The target is a plasmid stabilization protein from the DPANN group of archaea. Its site combines exposed β-strands, where leucines and phenylalanines lie among charged side chains, with neighboring helices and loops.

Target sequence: MFFGKEVRILLKDKAKESYLELKKRKDGEAKSILNSIERIKTILKDNPQYGDPIPKRLIPKEFIKQGIQNLYRVELSNYWRMIYTIEGNKIEIFLFVLNIVDHKEYNKLFGYN

Starting minibinder, 77 residues: MVEEVLKTKNPKEIADFVIQIASEMPLSKKLLKEALEIAKRAEKLYPKEFGSFFRLLIRSLEKGPNGYVMVLDQLSQ

Predicted structure:
Amino acid sequence: MFFGKEVRILLKDKAKESYLELKKRKDGEAKSILNSIERIKTILKDNPQYGDPIPKRLIPKEFIKQGIQNLYRVELSNYWRMIYTIEGNKIEIFLFVLNIVDHKEYNKLFGYN
Amino acid sequence: MVEEVLKTKNPKEIADFVIQIASEMPLSKKLLKEALEIAKRAEKLYPKEFGSFFRLLIRSLEKGPNGYVMVLDQLSQ
Repeated sequence: MFFGKEVRILLKDKAKESYLELKKRKDGEAKSILNSIERIKTILKDNPQYGDPIPKRLIPKEFIKQGIQNLYRVELSNYWRMIYTIEGNKIEIFLFVLNIVDHKEYNKLFGYN
Repeated sequence: MVEEVLKTKNPKEIADFVIQIASEMPLSKKLLKEALEIAKRAEKLYPKEFGSFFRLLIRSLEKGPNGYVMVLDQLSQ
């Protein structure tokens, strides 16, 4: 609960696909990443602003086209990252997880080589 | 179902209902069409209550079966 509002965490599109792929894996890396997602979920339900805010000038254009006004990054285990946006109103806070990516995919997402 | 949802549910209940539908796999074409209609009409009815929430959800639903959302396990209190 954040400022008296329930935080709803939703995996959107690509993040859903990445999460489901991780759930199918049985190796220690996937298990470690999944455990870190559960830990971060608990933290974000209490403080959705826990992650590092990404400056608006650095937000990839494809997110801007979707109407995304803010972007956060939080580190998972094994150099993976969760990328998310917060949509709040007077009713609830909705946290849309947009990507769950390794550092290579993260760099490509933000145009780093 | 669209009219009943919009007449009988408050904005929070409408959001919960659309999220629940959008989280089910596989989603029938009929149910997808109904969820889209509810989300589009709710966005117009409650523009201040939801901000960009329904817009983001509508874009996911418009992608078809691979563009849905998923509620993380253990999200309910």

All structures here are computed, so every effect on binding is a prediction rather than a measurement.

## Variant 1: L72V

L72V shortens a leucine in a binder loop. The starting design cannot be placed reliably on the target, so Leu72 has no assignable partners. Predicted binding is unchanged. The placement stays uncertain, and the start remains the running best.

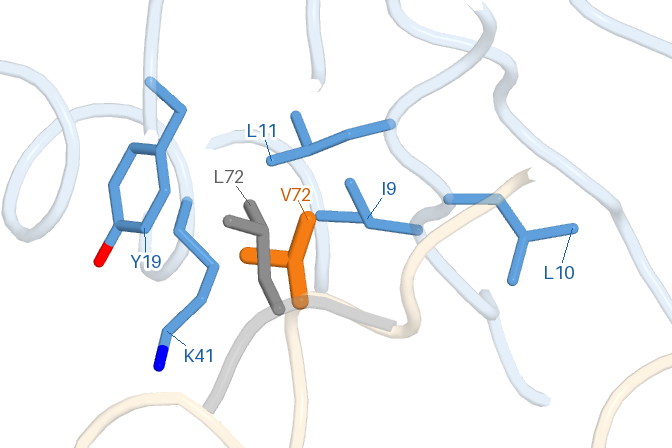
L72V near target Ile9, Leu11 and Tyr19, with the old side chain in gray, the new one in orange and target residues in blue. Here and below, any dashes link polar atoms that lie close in one sampled model; the text goes by what most predictions agree on, which may be fewer bonds.

## Variant 2: E49P

E49P puts proline into binder helix 4 in place of Glu49, whose contacts are likewise unknown. The variant is predicted to bind worse and is dropped. Proline may strain the helix, but there is no dependable complex to check this against.

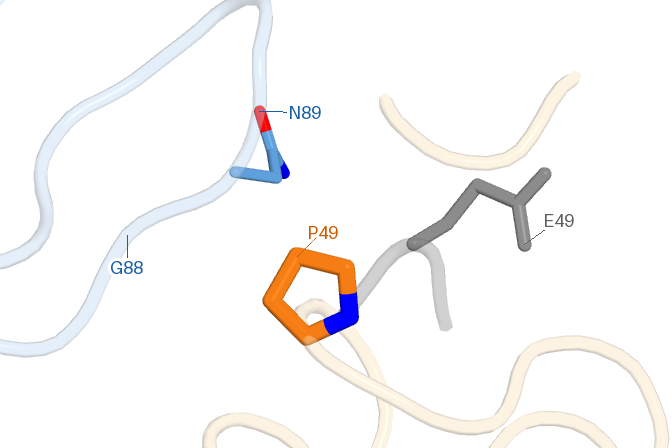
E49P near target Gly88 and Asn89, with the old binder superposed on the new pose.

## Variant 3: E49Q

E49Q removes the charge of the same glutamate while keeping its size. The edit is predicted to be neutral and is not kept. Docking remains unresolved, suggesting that this charge is not the main obstacle.

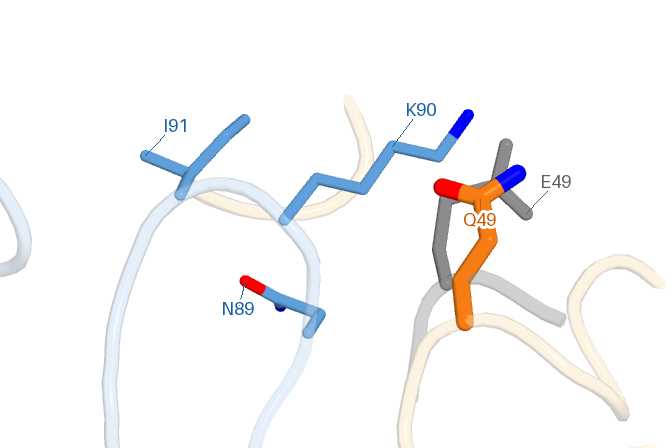
E49Q beside target Asn89, Lys90 and Ile91.

## Variant 4: R55M

R55M trades Arg55 in binder helix 4, also without defined partners, for an uncharged methionine. The result is a predicted loss, so arginine stays. No trustworthy contacts are available to explain it.

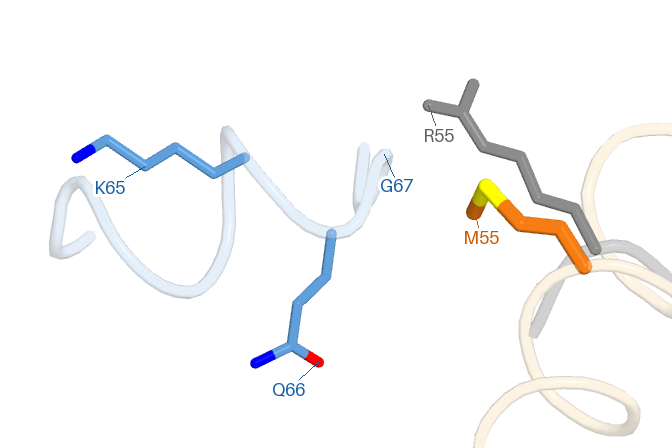
R55M with target Lys65, Gln66 and Gly67.

## Variant 5: D16L

D16L swaps an acid for a hydrophobic side chain in binder helix 2, where the partners of Asp16 are undetermined. Predicted binding is unchanged. Leu16 is modeled against target Arg8, but that contact brings no evident advantage, and the start is still the running best.

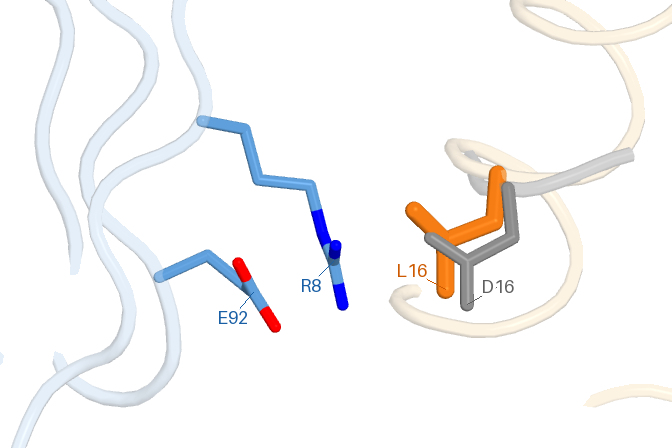
D16L near target Arg8 and Glu92.

## Variant 6: F53I

F53I replaces an aromatic ring in binder helix 4 with a smaller, β-branched side chain. Phe53 has no contacts that can be trusted. The predicted gain is large, and this becomes the running best. The binder now takes a defined position, with Ile53 against target Phe94. Isoleucine probably lets the helix settle onto the target's strands where the ring was too bulky.

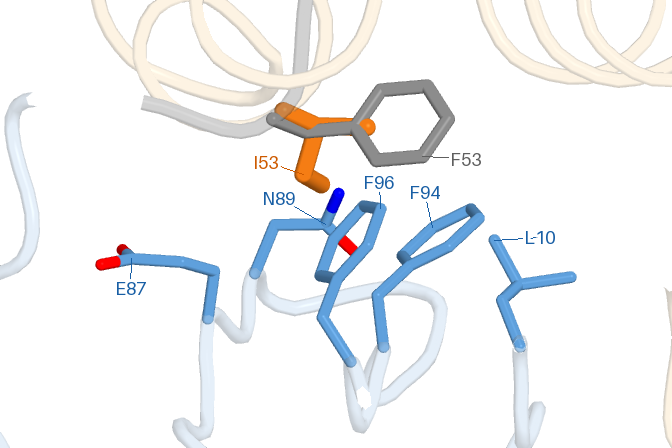
F53I among target Leu10, Phe94 and Phe96.

## Variant 7: V69W

V69W enlarges Val69, which sits in the binder's strand and rests on target Lys12. By the model, this variant is far less likely to bind, and it is discarded. The complex loses its defined arrangement, presumably because an indole cannot fit where valine does.

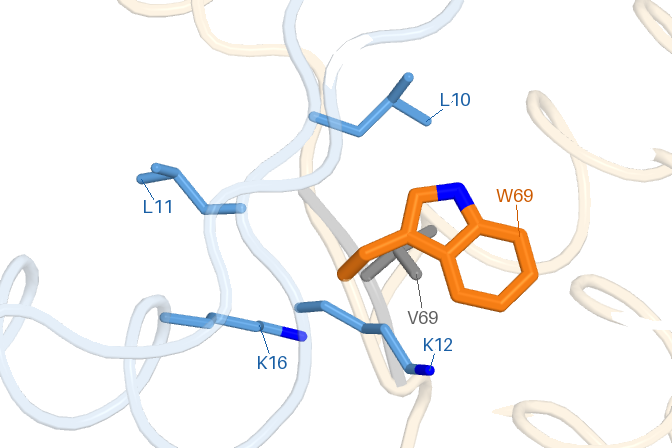
V69W near target Leu10, Leu11, Lys12 and Lys16.

## Variant 8: I53L

I53L moves the branch point of binder Ile53, the partner of target Phe94. Predicted binding is reduced, so isoleucine stays. Leu53 reaches both Phe94 and Phe96, but despite some new contacts elsewhere, the binder loses links to target Asn89, Ile91 and Glu92. Shape seems to matter here, with leucine seating the helix less well against that loop.

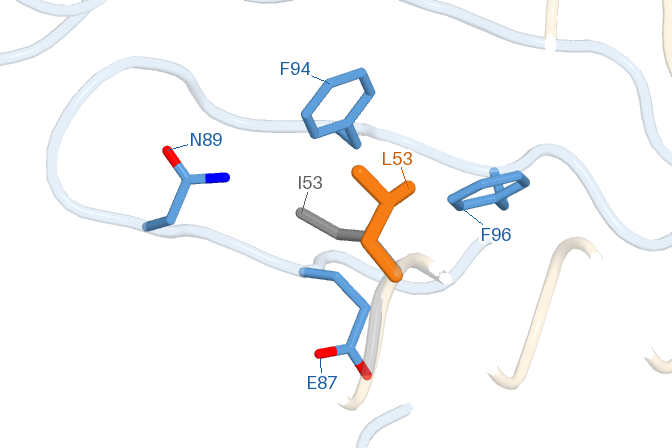
I53L beside target Phe94 and Phe96.

## Variant 9: S60Y

S60Y puts a large ring at Ser60 of binder helix 4, which hydrogen-bonds to target Lys12 and Asp13. The edit is predicted to be strongly deleterious and is rejected. No reliable docking survives; tyrosine is probably too long to put its hydroxyl where serine's sits.

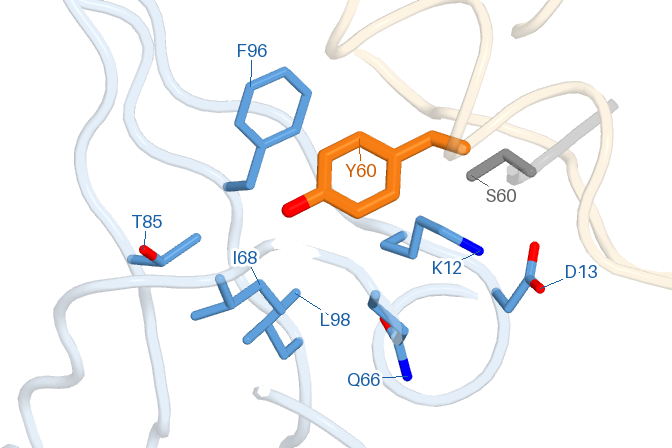
S60Y with target Lys12, Asp13 and Phe96.

## Variant 10: K12Y

K12Y changes the binder's own Lys12, in helix 2. This lysine lies against target Ile91 and forms a salt bridge with Glu92, though close to the like charge of Arg8. The variant is predicted to bind worse, and lysine stays. Tyr12 hydrogen-bonds to Glu92, apparently a poor substitute for the ion pair, and binder contacts with target Asn89 and Ile91 are lost.

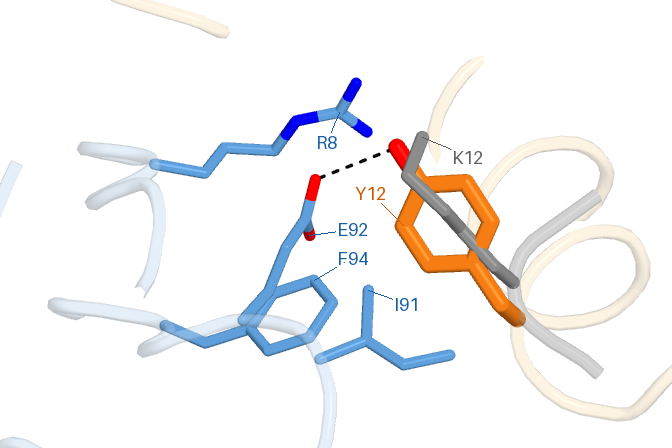
K12Y near target Arg8, Ile91 and Glu92.

## Variant 11: L56F

L56F adds bulk to Leu56 in binder helix 4, which touches target Lys12 and Phe96. A large predicted loss follows, and the edit is dropped. The ring also reaches target Ile68, Thr85 and Glu87, but binder Ser60 loses its hydrogen bonds to Lys12 and Asp13. The extra volume may prop the helix away from those partners.

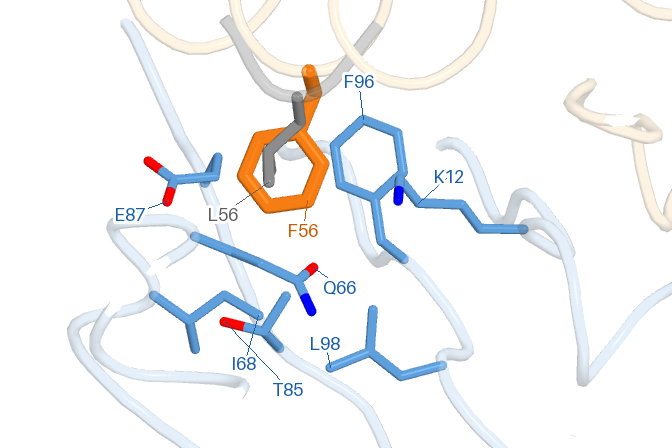
L56F among target Lys12, Ile68, Thr85, Glu87 and Phe96.

## Variant 12: S60D

S60D places a carboxylate where binder Ser60 bridges target Lys12 and Asp13. Predicted binding is sharply reduced, so serine is retained. Asp60 forms a salt bridge with Lys12 but gives up the bond to Asp13. Aspartate cannot donate that hydrogen bond and likely repels the neighboring acid.

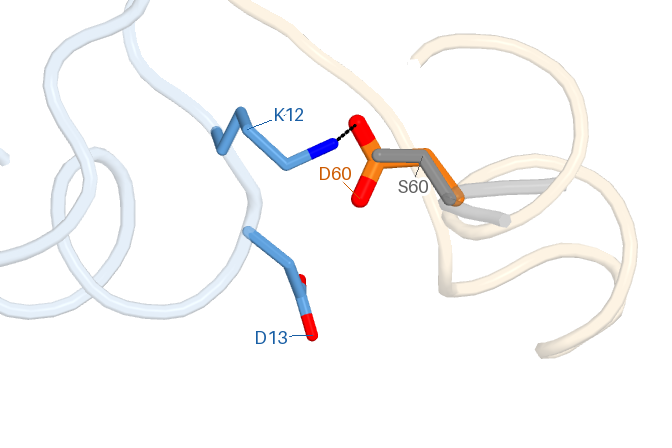
S60D beside target Lys12 and Asp13.

## Variant 13: R59K

R59K keeps the charge of Arg59 in binder helix 4, which only grazes target Lys12, Lys65 and Gln66. The edit is predicted to be neutral and is not carried forward. Lysine still brushes Lys12 and Gln66, consistent with a peripheral position.

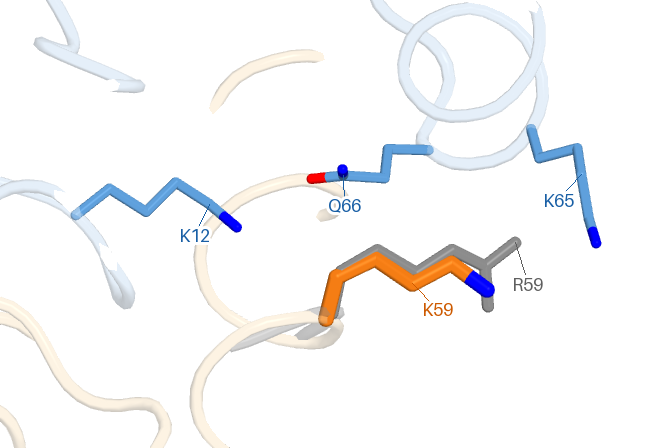
R59K near target Lys12, Lys65 and Gln66.

## Variant 14: F50Y

F50Y adds a hydroxyl to Phe50 in binder helix 4, whose ring nestles against target Asn89, Ile91 and Phe94. Predicted binding is improved, and the edit joins F53I in the running best. Tyr50 keeps that packing and hydrogen-bonds to target Glu92. The benefit probably comes from reaching a polar partner without sacrificing the ring's fit.

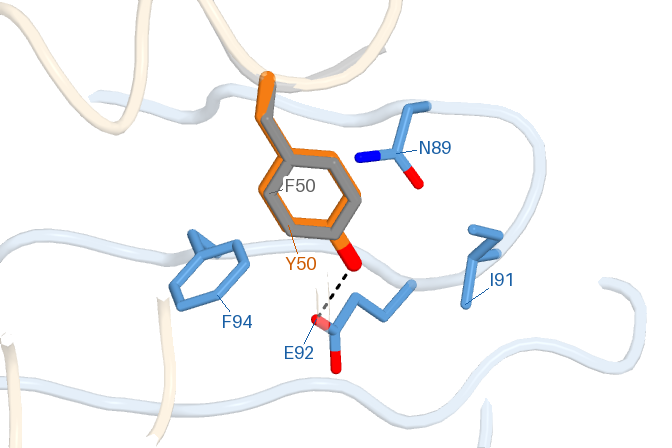
F50Y with target Asn89, Ile91, Glu92 and Phe94.

## Variant 15: K12R

K12R substitutes arginine for binder Lys12, which contacts target Ile91 and pairs with Glu92. The variant is about as likely to bind, by the model, so lysine remains. Arg12 leaves Ile91 but keeps the salt bridge. Taken with the tyrosine result, this suggests that positive charge matters more here than shape.

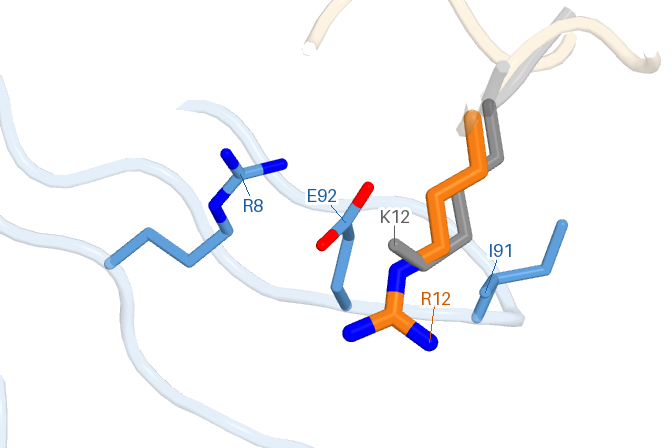
K12R beside target Arg8, Ile91 and Glu92.

## Variant 16: L56S

L56S puts a small polar residue where binder Leu56 meets target Lys12 and Phe96. This variant is predicted to bind much worse and is set aside. Ser56 hydrogen-bonds to Lys12 and still touches Phe96, but binder Ser52 and Val69 lose their packing against target Glu87 and Lys12, respectively. Given the phenylalanine result, the position seems to need a medium-sized hydrophobic group.

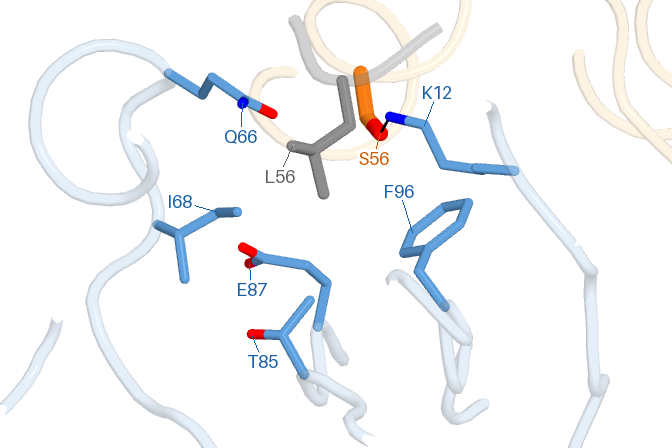
L56S near target Lys12, Glu87 and Phe96.

## Variant 17: V71P

V71P introduces proline into the binder's strand, where Val71 leans on target Leu10. The edit is predicted to be beneficial and enters the running best. Pro71 touches the same leucine, so the contacts do not explain the difference. Proline may hold the backbone in a shape suited to the target's strand.

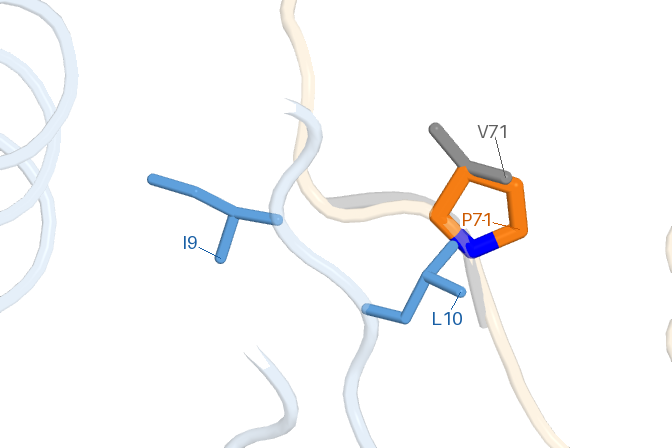
V71P beside target Ile9 and Leu10.

## Variant 18: Y68T

Y68T shrinks Tyr68, a binder loop residue whose backbone hydrogen-bonds to that of target Asp13. There is a predicted gain, and the edit is kept. Thr68 preserves that bond, adds another backbone hydrogen bond to Asp13 and also bonds to target Lys16. Farther along, binder Asp73 pairs with target Lys41, while Leu75 takes over from Met70 against target Tyr19 and Leu20. Both the local bonds and this rearrangement may contribute.

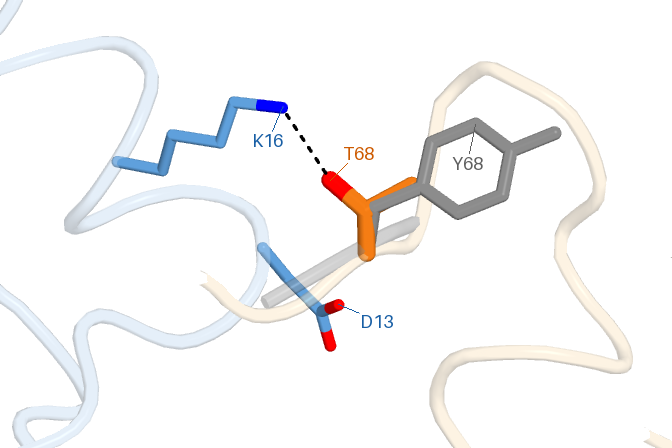
Y68T with target Asp13 and Lys16.

The best design overall carries F50Y, F53I, Y68T and V71P, and is predicted to bind far better than the start.

Final sequence: MVEEVLKTKNPKEIADFVIQIASEMPLSKKLLKEALEIAKRAEKLYPKEYGSIFRLLIRSLEKGPNGTVMPLDQLSQ

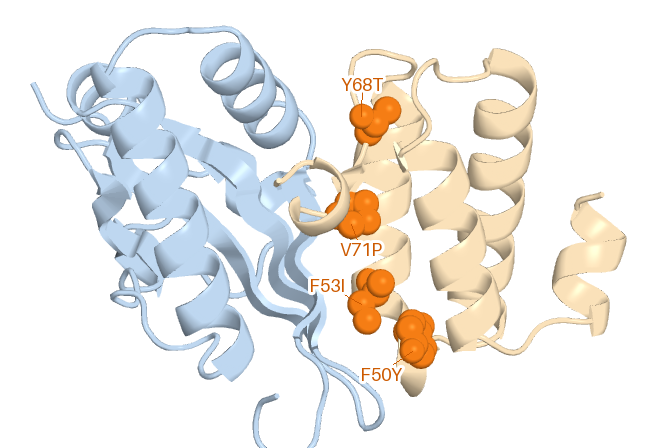
The final complex, with the target in pale blue, the binder in pale orange and the side chains from F50Y, F53I, Y68T and V71P as orange spheres.

Against this target, the predictions favor a helix fitted closely over Phe94 and Phe96. On the binder, that means isoleucine at 53, leucine at 56, tyrosine at 50 to reach target Glu92, and a small hydroxyl at 60 to bridge target Lys12 and Asp13. A positive residue at binder position 12, either lysine or arginine, also pairs with Glu92.

Alongside the helix, the modeled backbone of binder Met70 and Leu72 pairs with target Leu11 and Ile9, and the Leu72 side chain reaches Tyr19 and Ile37. In this binder segment the predictions favor compact residues: threonine at 68, valine at 69 and proline at 71. They disfavor aromatic rings at 12, 53, 56, 60 and 69, along with proline at 49, leucine at 53, methionine at 55, serine at 56 and aspartate at 60. An added contact appears to be worth little when it disturbs the fit of the residues around it.